Engineer: The target is a Flavobacteriaceae plasmid stabilization protein: MRIIWSVLSEKSYLNIIEQLFDKWGIQIVEKFELQVNELLKNIKNHNHICPKSIVLDLHKCVVNKHISLIYRVSKKGNIEIVLLIFNQSQHIF

The starting binder is a nanobody: QLQLVESGGGLVQAGGSMRLSCAASRNTGIYSMGWHRQAPGKQRELVAKIISRVTYYADSVKGRFTISRDNTKNTVYLQMNSLKVEDTAVYYCAAWSVVLDDSYWGQGTQVTVSS

This is the structural model for those sequences.
Amino acid sequence: MRIIWSVLSEKSYLNIIEQLFDKWGIQIVEKFELQVNELLKNIKNHNHICPKSIVLDLHKCVVNKHISLIYRVSKKGNIEIVLLIFNQSQHIF
Amino acid sequence: QLQLVESGGGLVQAGGSMRLSCAASRNTGIYSMGWHRQAPGKQRELVAKIISRVTYYADSVKGRFTISRDNTKNTVYLQMNSLKVEDTAVYYCAAWSVVLDDSYWGQGTQVTVSS
Repeated sequence: MRIIWSVLSEKSYLNIIEQLFDKWGIQIVEKFELQVNELLKNIKNHNHICPKSIVLDLHKCVVNKHISLIYRVSKKGNIEIVLLIFNQSQHIF
Repeated sequence: QLQLVESGGGLVQAGGSMRLSCAASRNTGIYSMGWHRQAPGKQRELVAKIISRVTYYADSVKGRFTISRDNTKNTVYLQMNSLKVEDTAVYYCAAWSVVLDDSYWGQGTQVTVSS
């Protein structure tokens, strides 16, 4: 089982990093990096299953109180990261 | 699977300059790279970090040190100017990869600043 990042998910991850740094500084950025890493390890090891949308076939994981990570499971069983978002932002997902 | 190799350390007189290099064996899922240092008897501290377009510097090195990255060579650099004796430490390159879900450290390179 592999983690696959899209261009969109990479851009959203890096954009979140920039906003966290501007607002709260490097310590919050490093905490966020660790939170994402721990979440992905738990998903890969089947220790965590995030809620799935019936309509979109996507899983939404809470990273922390401000940020969520959206993924799907491919036909090959890979974890495809679709997008990261701020929980209070306006997104279709 | 990912290896980081530091180079460029050595002895330099106070007021001098030195450039450290850190070459990564792969460019897979590495979004964050940086430099830490550890002086004898002290804890390892973050010196500089680069994530995409974001750069961070410890207060003690702001204006003197510059971090940069060359993605075509999988290499991050630390340009150190106006060096002081208190900059003497072992400098470690570090990388964080969300794809490999791990952090990676080089073996370290000694920087010695003499008065």

Where do they meet?

Analyst: On a mostly helical target surface, with hydrophobic residues such as Trp5, Tyr13 and Phe21 alongside acidic Glu18, Glu30 and Glu33. Numbering is sequential along each chain. All structures and binding effects here are computed, with no experimental test.

Engineer: Tell me what binder Lys49 to Glu plus Trp96 to Asn does to affinity.

Analyst: It sharply lowers predicted affinity. Lys49 in CDR2 forms salt bridges with target Glu30 and Glu33, where an acid would probably be repelled. Trp96 in CDR3 rests against target Glu33 and Asn37. The variant cannot be placed reliably, and either replacement could be responsible.

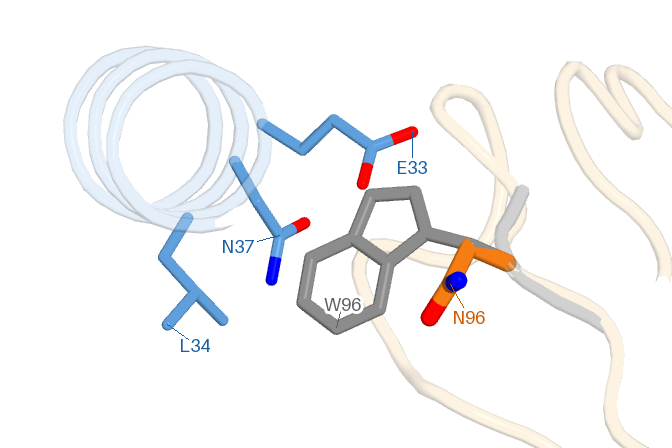
Trp96 to Asn on the earlier pose near target Glu33, Leu34 and Asn37, with the old side chain gray, the new orange and target residues blue. In every panel, a dashed line is a polar contact in that particular model; a bond that most other predictions lack is treated as absent in the text.

Engineer: How does the Asp102 to Tyr variant compare with the running best?

Analyst: It is predicted to bind more tightly and is carried forward. Either CDR3 side chain only grazes target Asn37, so the benefit may be indirect: binder Ile30 gains contact with target Trp5, Glu10 and Tyr13, while binder Tyr31 leaves that glutamate.

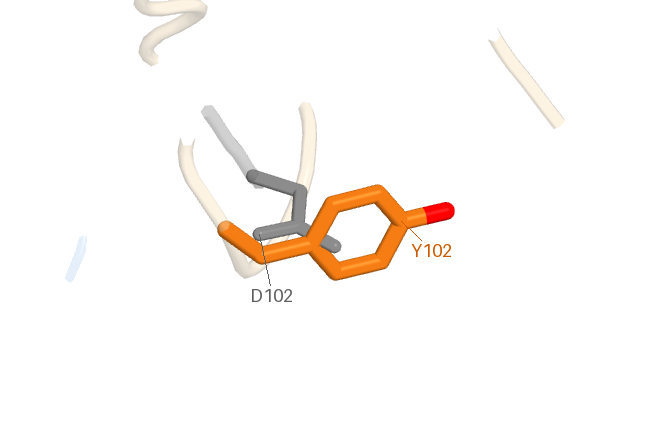
Asp102 to Tyr, with no target residue close enough to draw.

Engineer: Would dropping Arg53 to Gly mean missing a better binder?

Analyst: No, predicted binding declines steeply. Glycine removes a CDR2 salt bridge to target Glu18 and may loosen the loop. No dependable pose emerges.

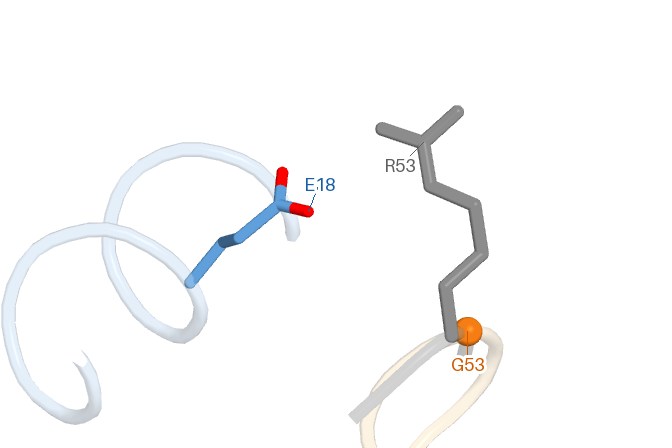
Arg53 to Gly beside target Glu18.

Engineer: What's the verdict on Trp96 to Lys with Asp101 to Phe?

Analyst: Favourable: modelled binding improves, making this the running best. In CDR3, Trp96 has no stable contact by now, whereas lysine pairs with target Glu33. Asp101 only brushes the target, whereas phenylalanine meets its Ile3, Leu40 and Lys44, with a backbone hydrogen bond to its Asn37. Charge pairing and hydrophobic burial could both help, and the pose also shifts.

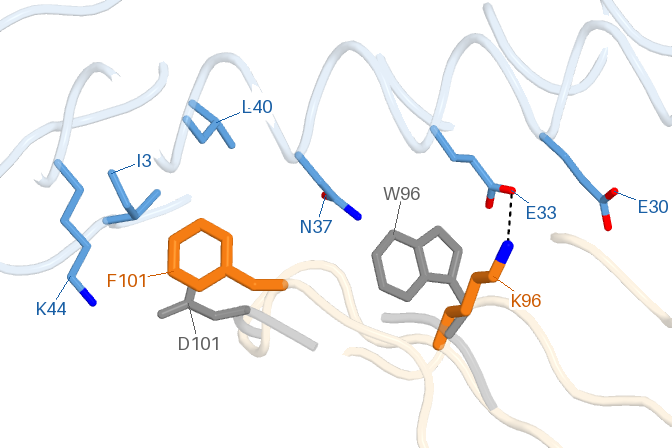
Trp96 to Lys and Asp101 to Phe on the new pose, with target Ile3, Glu33, Asn37 and Leu40.

Engineer: Suppose Tyr31 to Phe and Lys96 to His were introduced. What would happen?

Analyst: Little change is predicted, so neither is kept. In CDR1, Phe31 loses tyrosine's hydrogen bonds to target Tyr13 and Glu33 but reaches target Trp5. His96 trades the salt bridge for hydrogen bonds to target Asn37 and the Glu33 backbone. These exchanges may cancel.

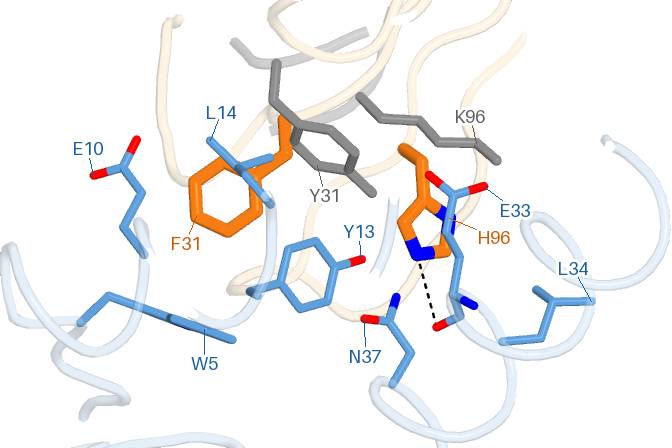
Tyr31 to Phe and Lys96 to His near target Trp5, Tyr13, Glu33 and Asn37.

Engineer: What happens if we go with Tyr56 to Asp and Phe101 to Gly?

Analyst: Predicted binding gets much weaker, with no reliable pose. Both remove aromatic packing: Tyr56 in CDR2 against target Phe21 and Ile26, and Phe101 around target Leu40. An acid and a glycine probably cover those patches poorly.

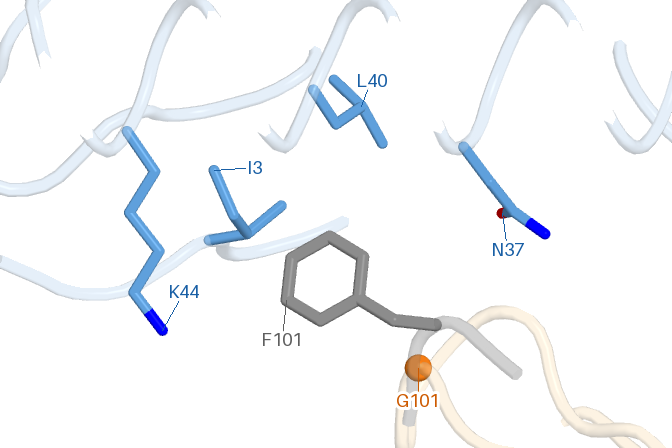
Phe101 to Gly near target Ile3, Asn37, Leu40 and Lys44.

Engineer: Tell me what Ile30 to Leu does to affinity.

Analyst: It lowers computed affinity greatly. Ile30 has no steady contact in the running best. Leucine reaches target Trp5, Glu10 and Tyr13, but the pose shifts and binder Tyr31 loses target Tyr13 and Leu14. That trade doesn't clearly explain so large a drop.

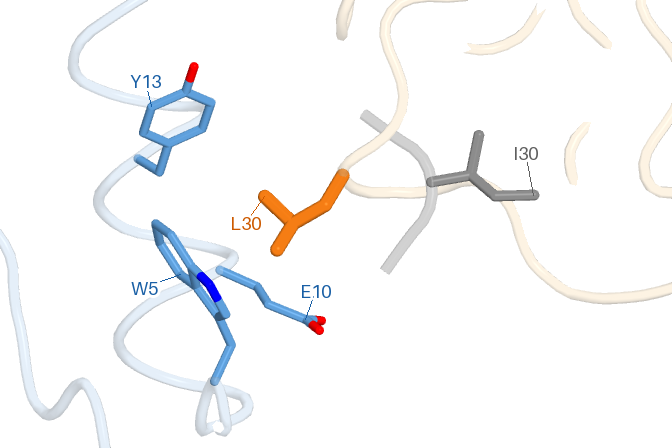
Ile30 to Leu on the new pose, with target Trp5, Glu10 and Tyr13.

Engineer: Describe how Gly29 to Ala plus Tyr56 to Leu compares with the running best.

Analyst: It is expected to bind far more weakly, and its placement is uncertain. Gly29 in CDR1 has no stable contact but may permit a backbone shape that alanine resists. Leucine may also cover target Phe21 and Ile26 less well than tyrosine's ring.

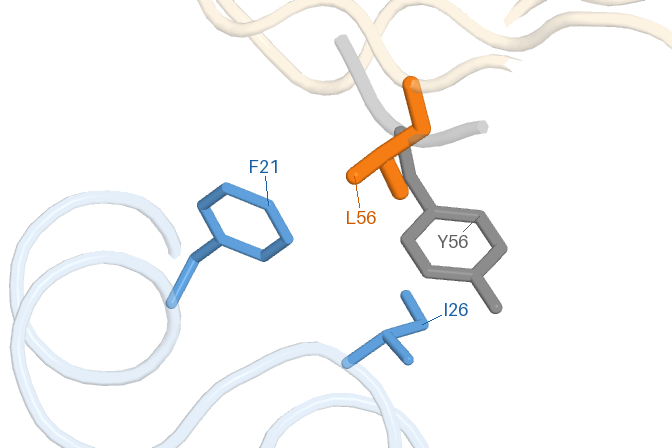
Tyr56 to Leu beside target Phe21 and Ile26.

Engineer: Would dropping Ile30 to Leu with Tyr102 to Glu mean missing a better binder?

Analyst: Yes, it is predicted to bind better and becomes the running best. Leu30 again meets target Trp5, Glu10 and Tyr13. As the pose shifts, binder Ile51 gains target Leu14 and binder Arg53 pairs with target Asp22. Since leucine alone fares poorly, its effect appears to depend on position 102. Neither tyrosine nor glutamate there holds the target steadily, so direct contacts don't explain why.

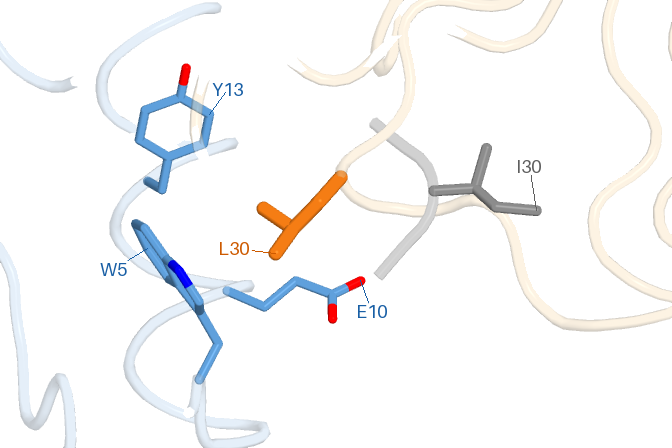
Ile30 to Leu on this variant's pose, with target Trp5, Glu10 and Tyr13.

Engineer: What's the verdict on Val99 to Ala with Phe101 to Ile?

Analyst: Unfavourable, with much weaker predicted binding. Ala99 keeps target Trp5 and Tyr13 but loses target Val36. Ile101 still reaches target Leu40, while binder Val98 loses its backbone hydrogen bond to target Asn37. Smaller side chains may seat CDR3 less snugly.

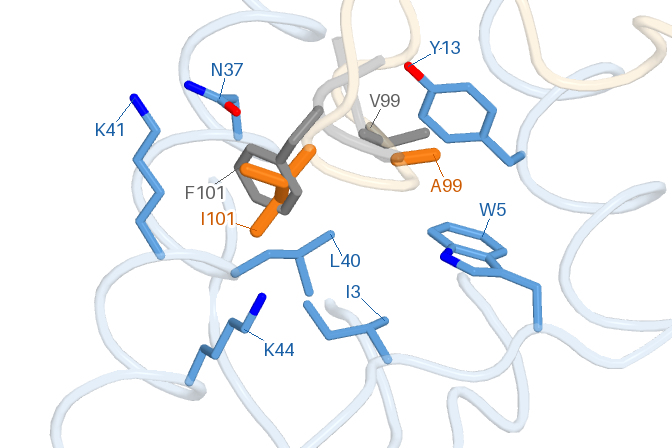
Val99 to Ala and Phe101 to Ile near target Trp5, Tyr13, Asn37 and Leu40.

Engineer: Suppose we introduce Gly29 to Ala and Leu100 to Glu. What follows?

Analyst: Binding is expected to weaken greatly. Position 29 barely reaches the target either way. Leu100 in CDR3 skims target Trp5, and glutamate loses that touch. The pose shifts and binder Leu30 leaves target Trp5 and Tyr13, which may be the larger cost.

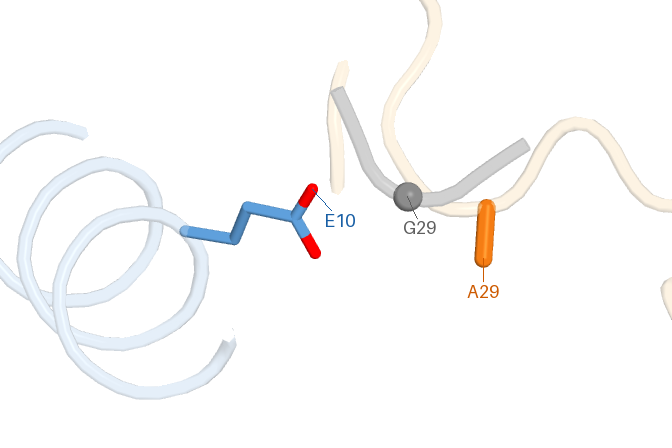
Gly29 to Ala near target Glu10.

Engineer: What happens with Ile51 to Leu and Phe101 to Asp?

Analyst: Predicted binding is roughly unchanged, and the running best stays. Leu51 preserves CDR2's hydrophobic contact with target Leu14 and Ile17. Asp101 gives up packing against target Asn37, Leu40 and Lys41, and the contacts don't show why that is tolerated.

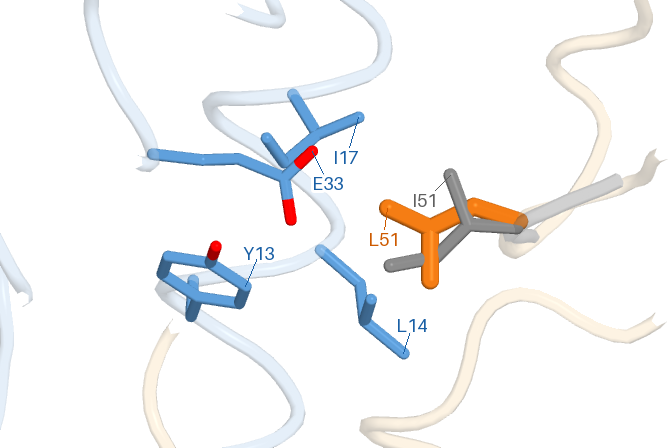
Ile51 to Leu among target Tyr13, Leu14, Ile17 and Glu33.

Engineer: Tell me what Gly29 to Val plus Phe101 to Trp does to affinity.

Analyst: It lowers predicted affinity. Val29 only grazes target Leu14. Trp101 adds target Ile3 and Lys44, but it and binder Val98 lose contacts with target Asn37. Either bulkier residue might strain its loop.

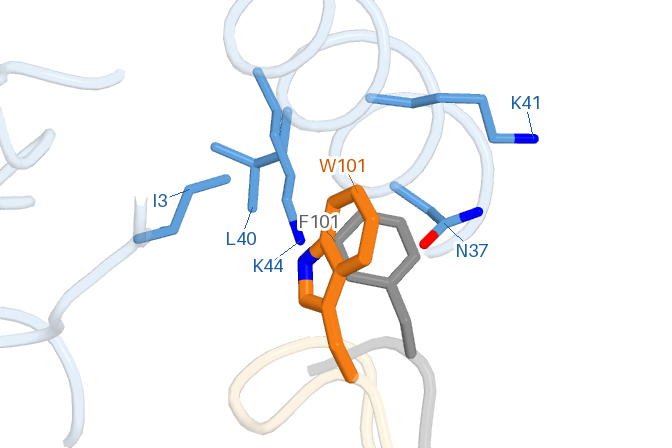
Phe101 to Trp near target Ile3, Asn37, Leu40, Lys41 and Lys44.

Engineer: How does Gly29 to Ser with Ser52 to Trp compare?

Analyst: Modelled binding is far weaker, with no trustworthy pose. Ser52 in CDR2 fits against target Leu14 and hydrogen-bonds to target Glu18. Tryptophan probably crowds that spot, though losing Gly29 could also contribute.

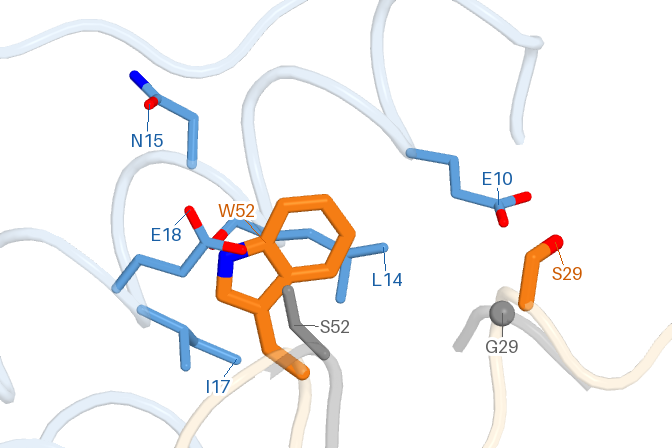
Gly29 to Ser and Ser52 to Trp on the earlier pose, near target Glu10, Leu14 and Glu18.

Engineer: Would skipping Leu30 to His mean missing a better binder?

Analyst: No, predicted binding falls sharply. Histidine hydrogen-bonds to target Glu10 but gives up target Trp5 and Tyr13, suggesting that covering those rings matters more than a polar bond.

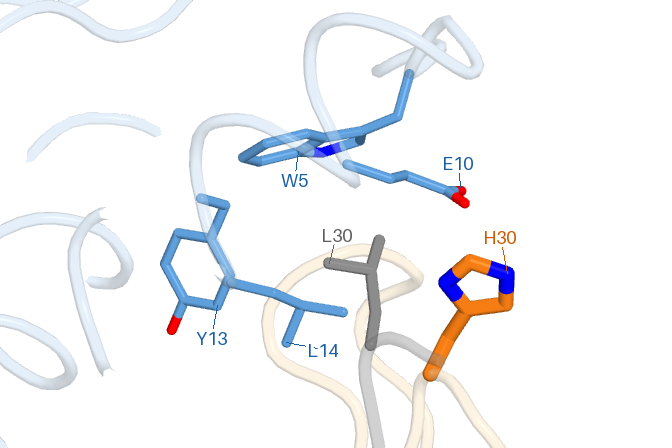
Leu30 to His near target Trp5, Glu10, Tyr13 and Leu14.

Engineer: What's the verdict on Leu30 to Lys with Arg53 to His?

Analyst: Strongly unfavourable for predicted binding. In a shifted pose, Lys30 exchanges the same packing for a salt bridge to target Glu10. His53, shorter and mostly neutral, loses arginine's bridges to target Glu18 and Asp22. Both losses plausibly matter.

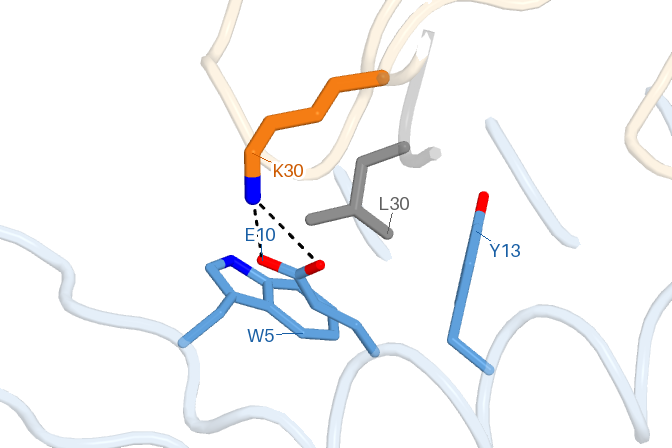
Leu30 to Lys near target Trp5, Glu10 and Tyr13.

Engineer: Which variant ranks highest overall?

Analyst: The one with Leu30, Lys96, Phe101 and Glu102, predicted to bind far better than the start, with a confidently modelled interface: QLQLVESGGGLVQAGGSMRLSCAASRNTGLYSMGWHRQAPGKQRELVAKIISRVTYYADSVKGRFTISRDNTKNTVYLQMNSLKVEDTAVYYCAAKSVVLFESYWGQGTQVTVSS

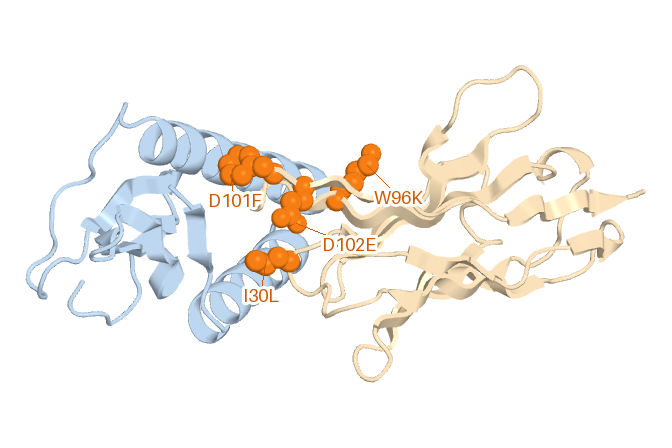
The final complex, target pale blue and binder pale orange, with side chains that differ from the start as orange spheres.

Engineer: What does this target want from a binder?

Analyst: The predictions favour hydrophobic packing flanked by positive charges. Binder Leu30 and Val99 cover target Trp5 and Tyr13, binder Ile51 and Val54 sit around target Ile17, and binder Val98 and Phe101 follow the target helix from Glu33 to Lys41. Binder Lys49 and Arg53 pair with target acids, while the binder's small Ser52 hydrogen-bonds to target Glu18.

Context matters within the binder: Leu30 is favoured alongside Glu102 but not Tyr102, and Phe101 can give way to aspartate when Leu51 accompanies it. The clearest things to avoid are removing Arg53's side chain and making position 30 polar. Paired replacements suggest, less firmly, keeping Gly29, a small residue at 52 and an aromatic one at 56.